The target was a DUF951 domain-containing protein from unclassified Caldilineaceae.

Target sequence: MKIHDRILVGDVVQMRKPHACGGDVWTVYRVGADIGMDCRTCGRRTMLTRRRFTHRMRRMLERGPEPPAEGQGV

Starting nanobody, numbered sequentially along the chain: QVQLQESGGGLVQAGGSLRLSCAVSGITFIIRSFYWYRQAPGKQRELVAIINRVGIPYYADSAKGRFTISRDNTKNTVYLQMDNLKPEDTAVYYCNALIGFTDYWGQGTQVTVSS

Structure prediction before any mutation:
């Protein structure tokens, strides 16, 4: 993933490294200065900087809804 | 009154197959992604498969090559076809949807694979 690529709330991503529960799939719940993610395996929430998020992302599994088409976070 | 109802579990011999179903109501099915999880006794719940709203799947390593997730938008139903079952697949299987920031779960269906 490139650093300038868009990150949307609702994105589902596979990360290059699993976290402690063994899960590597996350849902983005917040996009701001940092990226908030929920583990789809254990439900743990964590925050990454945008730089770390783009570096760790292996691939996009699902793109969240575009803000003008569907309301995000509502 | 979002409802997810799993069915199709049961007892099967190793090497056999099962097809799980998840009937969904109370939400707009065609715009949602759906998840299959499983939990064996004494273990953490693990993600098995995801299917997004356009039908593109993801599989955990434990499911690749043996399990197939699918959806039928006309029946508001998600499926998990499980082939070449092994005793380590024994677990309660759960259907899940994430709507906003709330997870909705079915009650689960027991899959037991005997040797």
């Amino acid at each position: 993933m490139k650093i300038h690529d868009r990150i949307l709330v609702g994105d589902v991503v596979q990360m290059r490294k699993p976290h402690a529960c063994g899960g590597d799939v996350w849902t983005v719940y917040r996009v701001g200065a940092d990226i908030g993610m929920d583990c789809r395996t254990c439900g743990r929430r964590t925050m990454l900087t945008r730089r770390r998020f783009t570096h760790r992302m292996r691939r996009m599994l699902e793109r969240g809804p575009e803000p003008p088409a569907e309301g995000q976070g509502v | 009154q979002v409802q997810l109802q799993e069915s199709g579990g049961g007892l099967v011999q190793a090497g056999g197959s099962l097809r799980l179903s998840c009937a969904v109501s109370g939400i707009t099915f065609i715009i949602r992604s759906f998840y299959w999880y499983r939990q064996a006794p004494g273990k953490q719940r693990e993600l098995v498969a995801i299917i997004n709203r356009v039908g593109i799947p993801y599989y955990a390593d434990s499911a690749k090559g043996r399990f197939t997730i699918s959806r039928d938008n006309t029946k508001n139903t998600v499926y998990l076809q499980m082939d070449n079952l092994k005793p380590e697949d024994t677990a309660v299987y759960y259907c899940n949807a994430l709507i906003g920031f709330t997870d909705y779960w079915g009650q689960g269906t027991q899959v037991t694979v005997s040797s």

All structures and binding outcomes here were computed predictions, and none was measured in an assay.

The first variant changed Ser33 to Asn in the binder's CDR1, where the serine hydrogen-bonded to target Glu62. The substitution decreased predicted affinity. The model could not place the binder reliably, so the cause was unclear, although the larger amide may have fitted poorly where a hydroxyl had served.

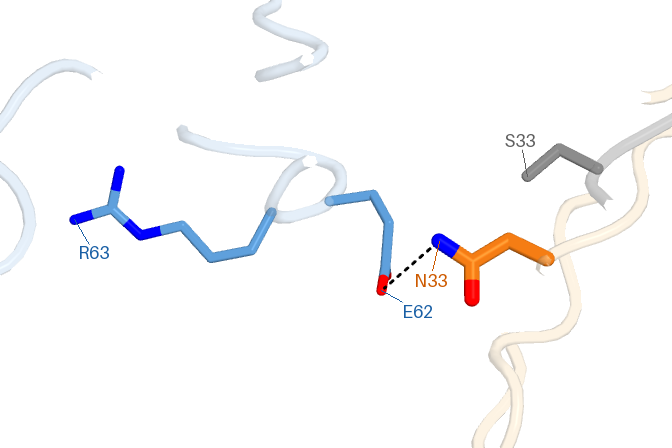
Ser33 to Asn, with the old side chain in gray, the new one in orange and target Glu62 and Arg63 in blue. Dashes in these pictures mark polar contacts in a single prediction; some don't hold up in repeat predictions, and the text doesn't count them.

Binder Ser33 to Gln put a longer amide in place of the same hydroxyl at target Glu62. In this variant, the predicted interaction was weakened. Again no dependable binding arrangement emerged, suggesting that hydrogen-bonding ability alone was not enough here.

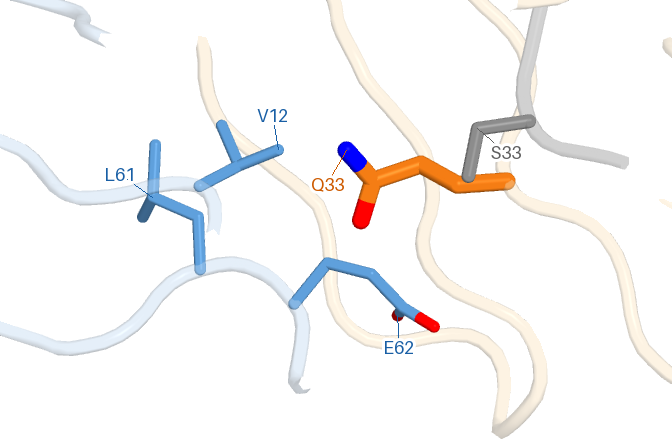
Ser33 to Gln, with target Val12, Leu61 and Glu62.

Asp103 to Ser, in CDR3, replaced the binder's salt bridge partner for target Arg40. The result was a looser predicted binder than the parent sequence. Its placement was uncertain, but a short, neutral serine cannot balance an arginine's charge, which probably mattered.

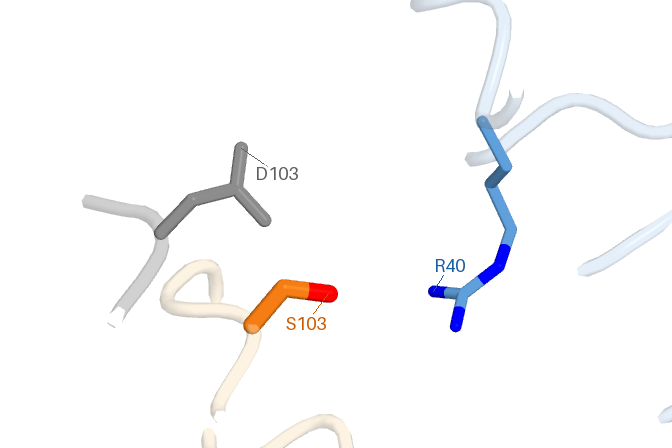
Asp103 to Ser, with target Arg40.

Binder Ser33 to Lys was combined with Ile50 to Trp in CDR2. The serine had bonded to target Glu62, while the isoleucine only grazed target Val25 and Leu61. Together, the substitutions decreased predicted affinity. No reliable complex was obtained, even with a positive charge available for Glu62. Both substitutions added bulk, and neither could be blamed alone.

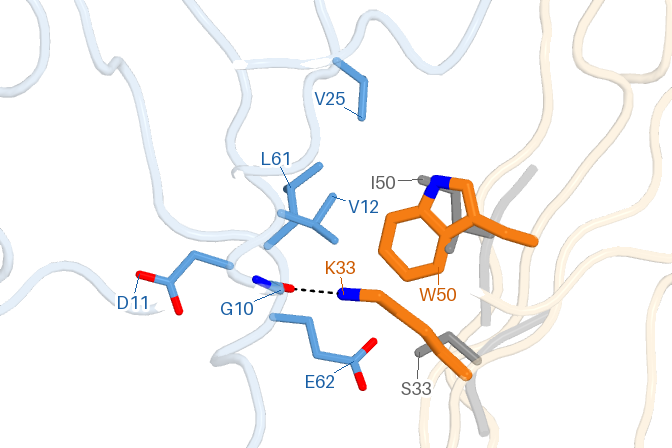
Ser33 to Lys and Ile50 to Trp, with target residues including Val12, Val25, Leu61 and Glu62.

Phe101 to Leu altered a CDR3 residue that lay against target Val9 and Tyr29. The predicted interaction was greatly strengthened, and this variant became the parent sequence. Leucine touched the same residues, so the contacts did not explain the gain. A smaller, branched side chain may have fitted this hydrophobic patch better than a flat ring.

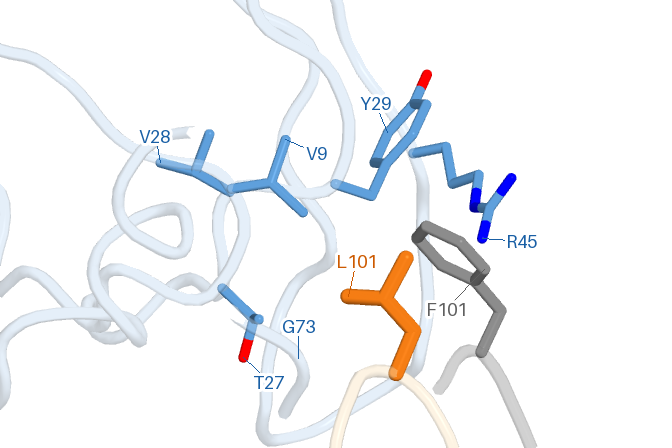
Phe101 to Leu, with target residues including Val9, Thr27 and Tyr29.

Pro57 to Tyr and Tyr58 to Glu were made together in CDR2. The proline had brushed target Arg59, while the tyrosine rested against target Gln14, Val25 and Leu61 and hydrogen-bonded to Asp24. This variant was predicted to bind more loosely than the parent sequence. Binder Tyr57 found no lasting contact, and Glu58 kept the Gln14 contact and formed a salt bridge with Arg59. That charge pair apparently did not repay the lost hydrogen bond and hydrophobic contacts, although position 57 may also have contributed.

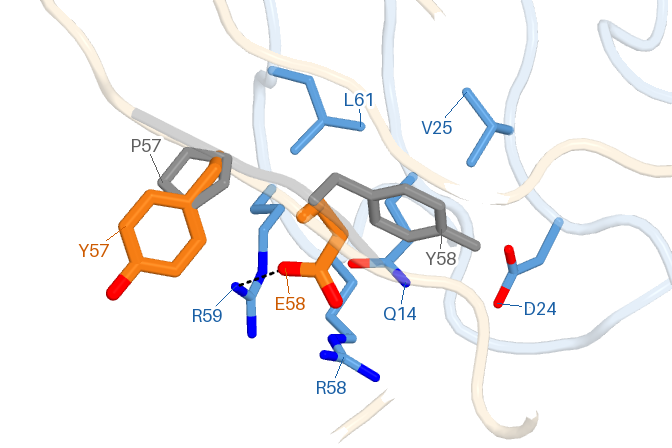
Pro57 to Tyr and Tyr58 to Glu, with target residues including Gln14, Asp24, Val25 and Arg59.

Binder Tyr58 to Phe removed the hydroxyl from the ring beside target Asp24, and the accompanying Leu98 to Lys replaced a CDR3 residue lying against target Thr27 and Arg40. The pair lowered predicted affinity. Phe58 retained only target Leu61, while Lys98 hydrogen-bonded to the backbone of target Gly10 and touched Val12 and Thr27. The lost Asp24 bond or the lost Arg40 contact could each have been responsible.

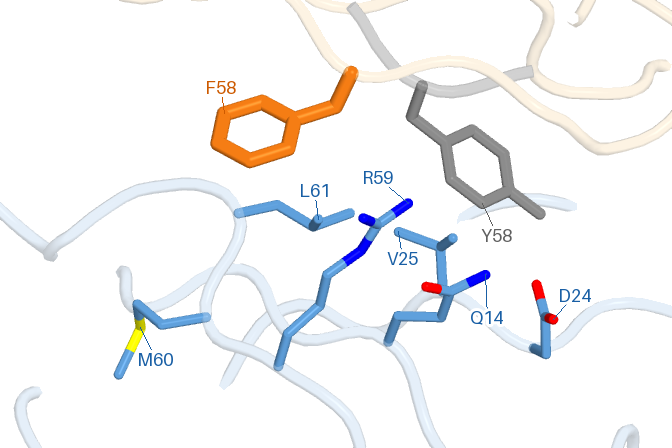
Tyr58 to Phe, with target residues including Gln14, Asp24, Val25 and Leu61.

Val54 to Gly and Pro57 to Leu both fell in CDR2, where the valine had no consistent target contact and the proline only skimmed target Arg59. The modelled interaction was strengthened, and both substitutions joined Leu101 in the parent sequence. Gly54 also made no lasting contact, but the backbone of Leu57 hydrogen-bonded to Arg59. Replacing proline frees a backbone NH and glycine adds flexibility, so the loop may have settled more easily. Neither substitution was tested alone.

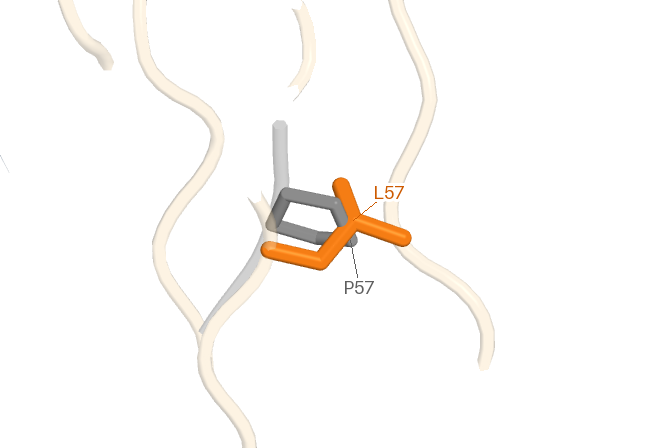
Pro57 to Leu, with no target residue close enough to be drawn.

Binder Ser33 to Tyr was paired with Asp103 to Pro, replacing the residues that hydrogen-bonded to target Glu62 and formed a salt bridge with target Arg40. The result was a far looser predicted binder than the parent sequence. The model found no trustworthy placement. Disturbing both polar anchors was a plausible cause, and proline may also have distorted CDR3.

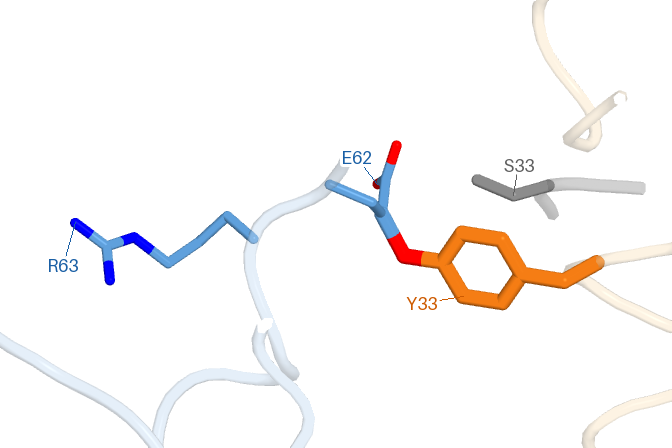
Ser33 to Tyr, with target Glu62 and Arg63.

Binder Tyr58 to Phe was then made alone. In this parent sequence, the tyrosine contacted target Gln14 and Val25 and hydrogen-bonded to Asp24. The substitution sharply decreased predicted affinity. Phenylalanine kept only the Val25 contact. Since the side chains differ by just a hydroxyl, that group and its bond to Asp24 appeared to be important.

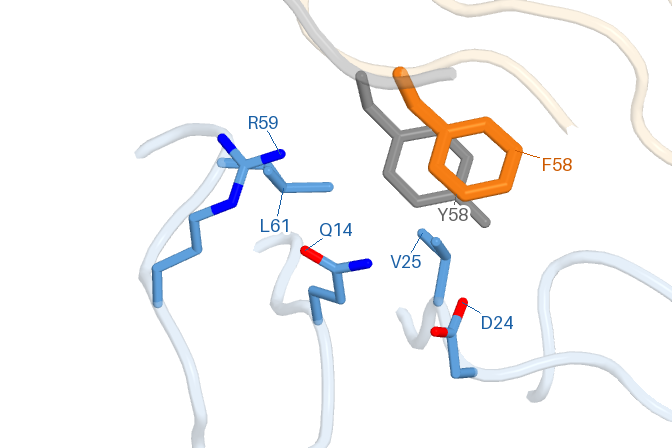
Tyr58 to Phe, with target residues including Gln14, Asp24 and Val25.

Binder Ile50 to Val and Leu101 to Met changed hydrophobic residues that lay against target Val25 and against target Val9 and Tyr29, respectively. In this variant, the predicted interaction was greatly weakened. The shorter Val50 lost steady contact, whereas Met101 kept its partners and also reached target Thr27. A gap at Val25 or methionine's greater flexibility might have been the cost, but the variant could not separate them.

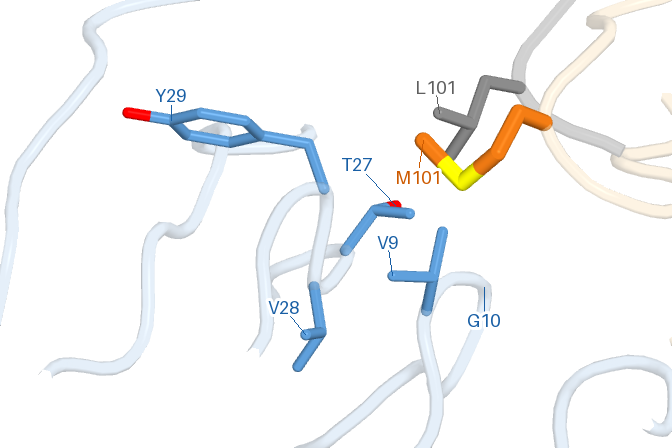
Leu101 to Met, with target residues including Val9, Thr27 and Tyr29.

Binder Ser33 to Asp placed an acid where the serine had touched and hydrogen-bonded to target Glu62. This gave a looser predicted binder than the parent sequence. The nanobody docked differently, with its Asp33 hydrogen-bonding to target Gln14, forming a salt bridge with target Arg58 and sitting near the like-charged Asp24. Repulsion from Glu62 may have disfavored the original arrangement.

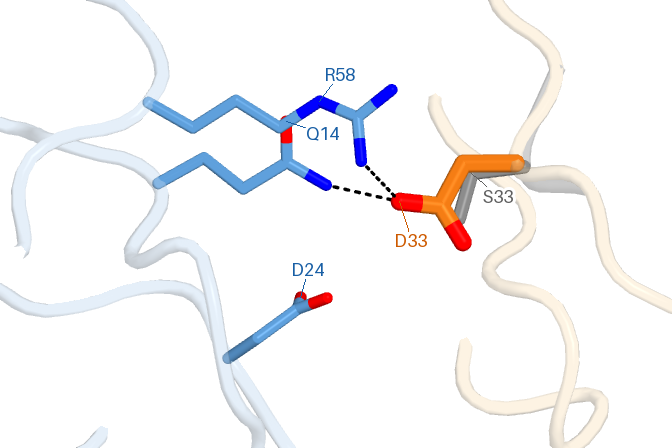
Ser33 to Asp, with the old binder laid onto the new pose and target Gln14, Asp24 and Arg58 drawn.

Asn52 to Trp replaced a CDR2 residue that hydrogen-bonded to the backbone of target Leu61. The substitution greatly reduced predicted affinity. Tryptophan lay against target Arg59 and Leu61 without that bond, and contacts shifted elsewhere. Binder Arg32 gained a salt bridge and Ser33 a backbone hydrogen bond, both with target Glu62, while binder Leu47 moved from target Val25 to Thr41. Binder Tyr37 lost a hydrogen bond to target Arg40, and Leu57 lost its bond to Arg59. The large ring probably pushed the interface out of register.

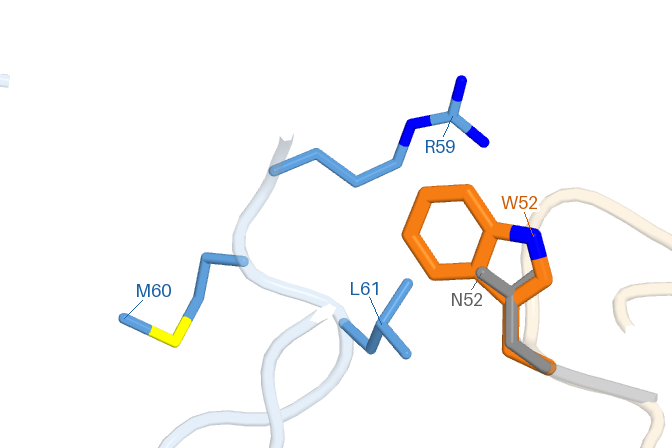
Asn52 to Trp, with the old binder laid onto the new pose and target Arg59, Met60 and Leu61 drawn.

Binder Tyr58 to Asn exchanged the side chain spanning target Gln14, Asp24 and Val25 for a small amide. The modelled interaction was much weakened. Asparagine hydrogen-bonded only to Gln14, and was presumably too short to cover Val25 and reach Asp24.

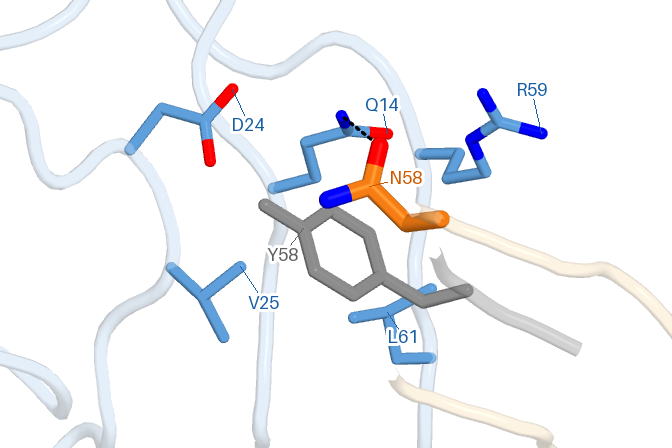
Tyr58 to Asn, with target residues including Gln14, Asp24 and Val25.

Binder Tyr58 to Ser kept a hydroxyl but removed the ring that had contacted target Gln14 and Val25 and positioned the bond to Asp24. This variant was predicted to bind far more loosely than the parent sequence. Serine also bonded only to Gln14. Taken with the phenylalanine result, this suggested that the site needed ring and hydroxyl together.

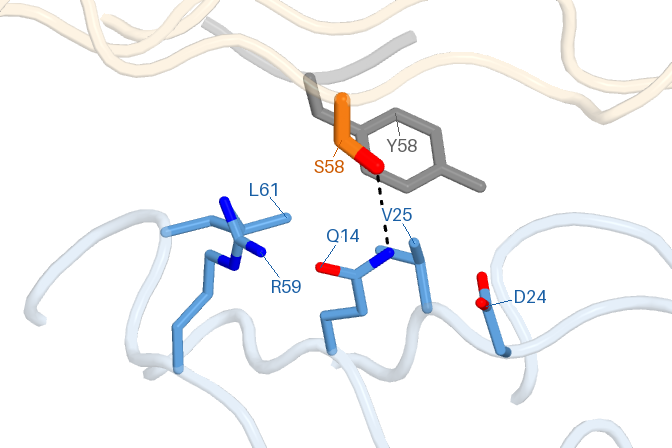
Tyr58 to Ser, with target residues including Gln14, Asp24 and Val25.

Binder Asn52 to His put an imidazole in place of the amide bonded to the target's Leu61 backbone. Predicted affinity fell steeply. Histidine rested against target Glu62 instead, and binder Tyr35 gained a hydrogen bond to that glutamate. As with tryptophan, the backbone bond disappeared, which pointed to a need for asparagine's size and geometry.

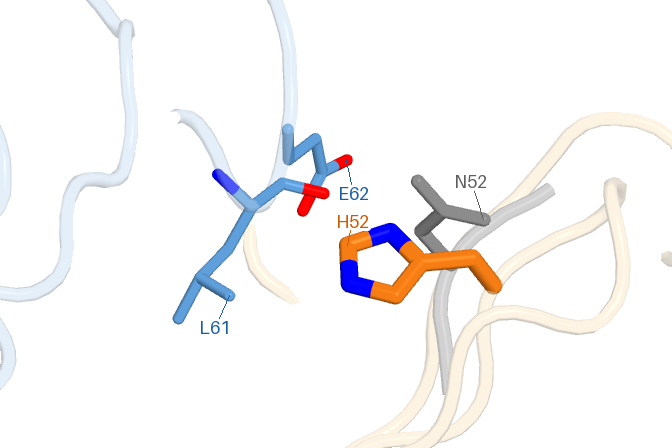
Asn52 to His, with target Leu61 and Glu62.

Tyr35 to Lys, in CDR1, replaced a ring that lay against target Arg40. In this variant, the predicted interaction was greatly weakened. The binder could not be placed with confidence, but trading an aromatic surface for a positive charge beside arginine was probably unfavorable.

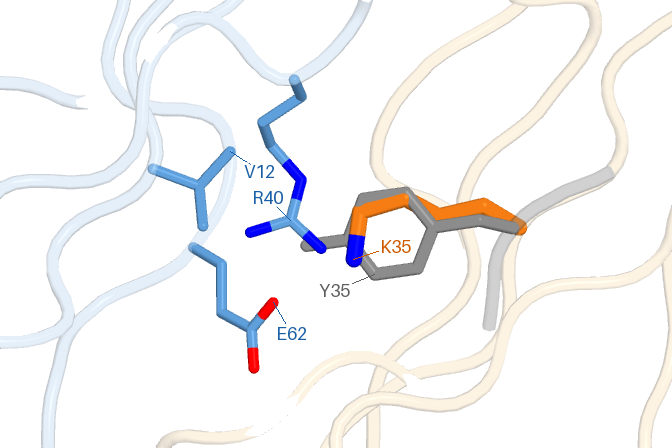
Tyr35 to Lys, with target Val12, Arg40 and Glu62.

The best design overall carried Val54 to Gly, Pro57 to Leu and Phe101 to Leu. It was predicted to bind far better than the starting nanobody, with moderate confidence in the modelled interface.

Final sequence: QVQLQESGGGLVQAGGSLRLSCAVSGITFIIRSFYWYRQAPGKQRELVAIINRGGILYYADSAKGRFTISRDNTKNTVYLQMDNLKPEDTAVYYCNALIGLTDYWGQGTQVTVSS

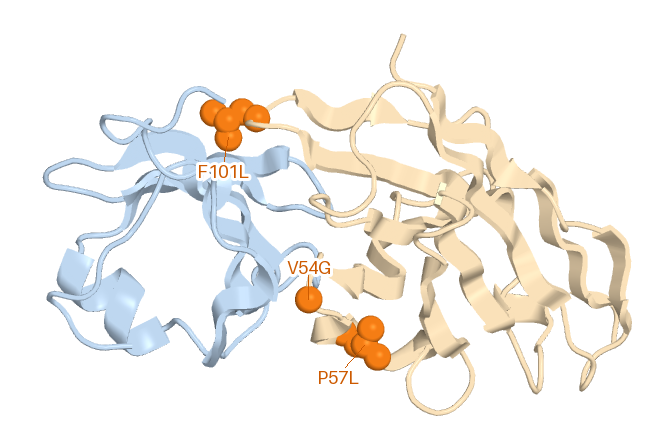
The final complex, with the target in pale blue, the binder in pale orange and side chains differing from the start as orange spheres.

The predictions favored surrounding target Arg40 with an acid at binder position 103 and an aromatic ring at 35, supported by hydrogen bonds from Tyr37 and Asn96 and by contact with Leu98. At target Val9 and Tyr29, they preferred leucine to phenylalanine at binder position 101. They favored tyrosine at binder position 58, whose ring covered target Val25 alongside binder Leu47 and Ile50 while bringing a hydroxyl to target Asp24. Along the target stretch from Arg59 to Glu62, they favored a small serine at binder position 33, asparagine at 52 and, as a pair, Gly54 with Leu57.

The predictions argued against larger or charged residues at binder position 33, rings at 52, lysine at 35, loss of the acid at 103 and every tested replacement for Tyr58. New contacts generally did not compensate when these existing anchors were lost.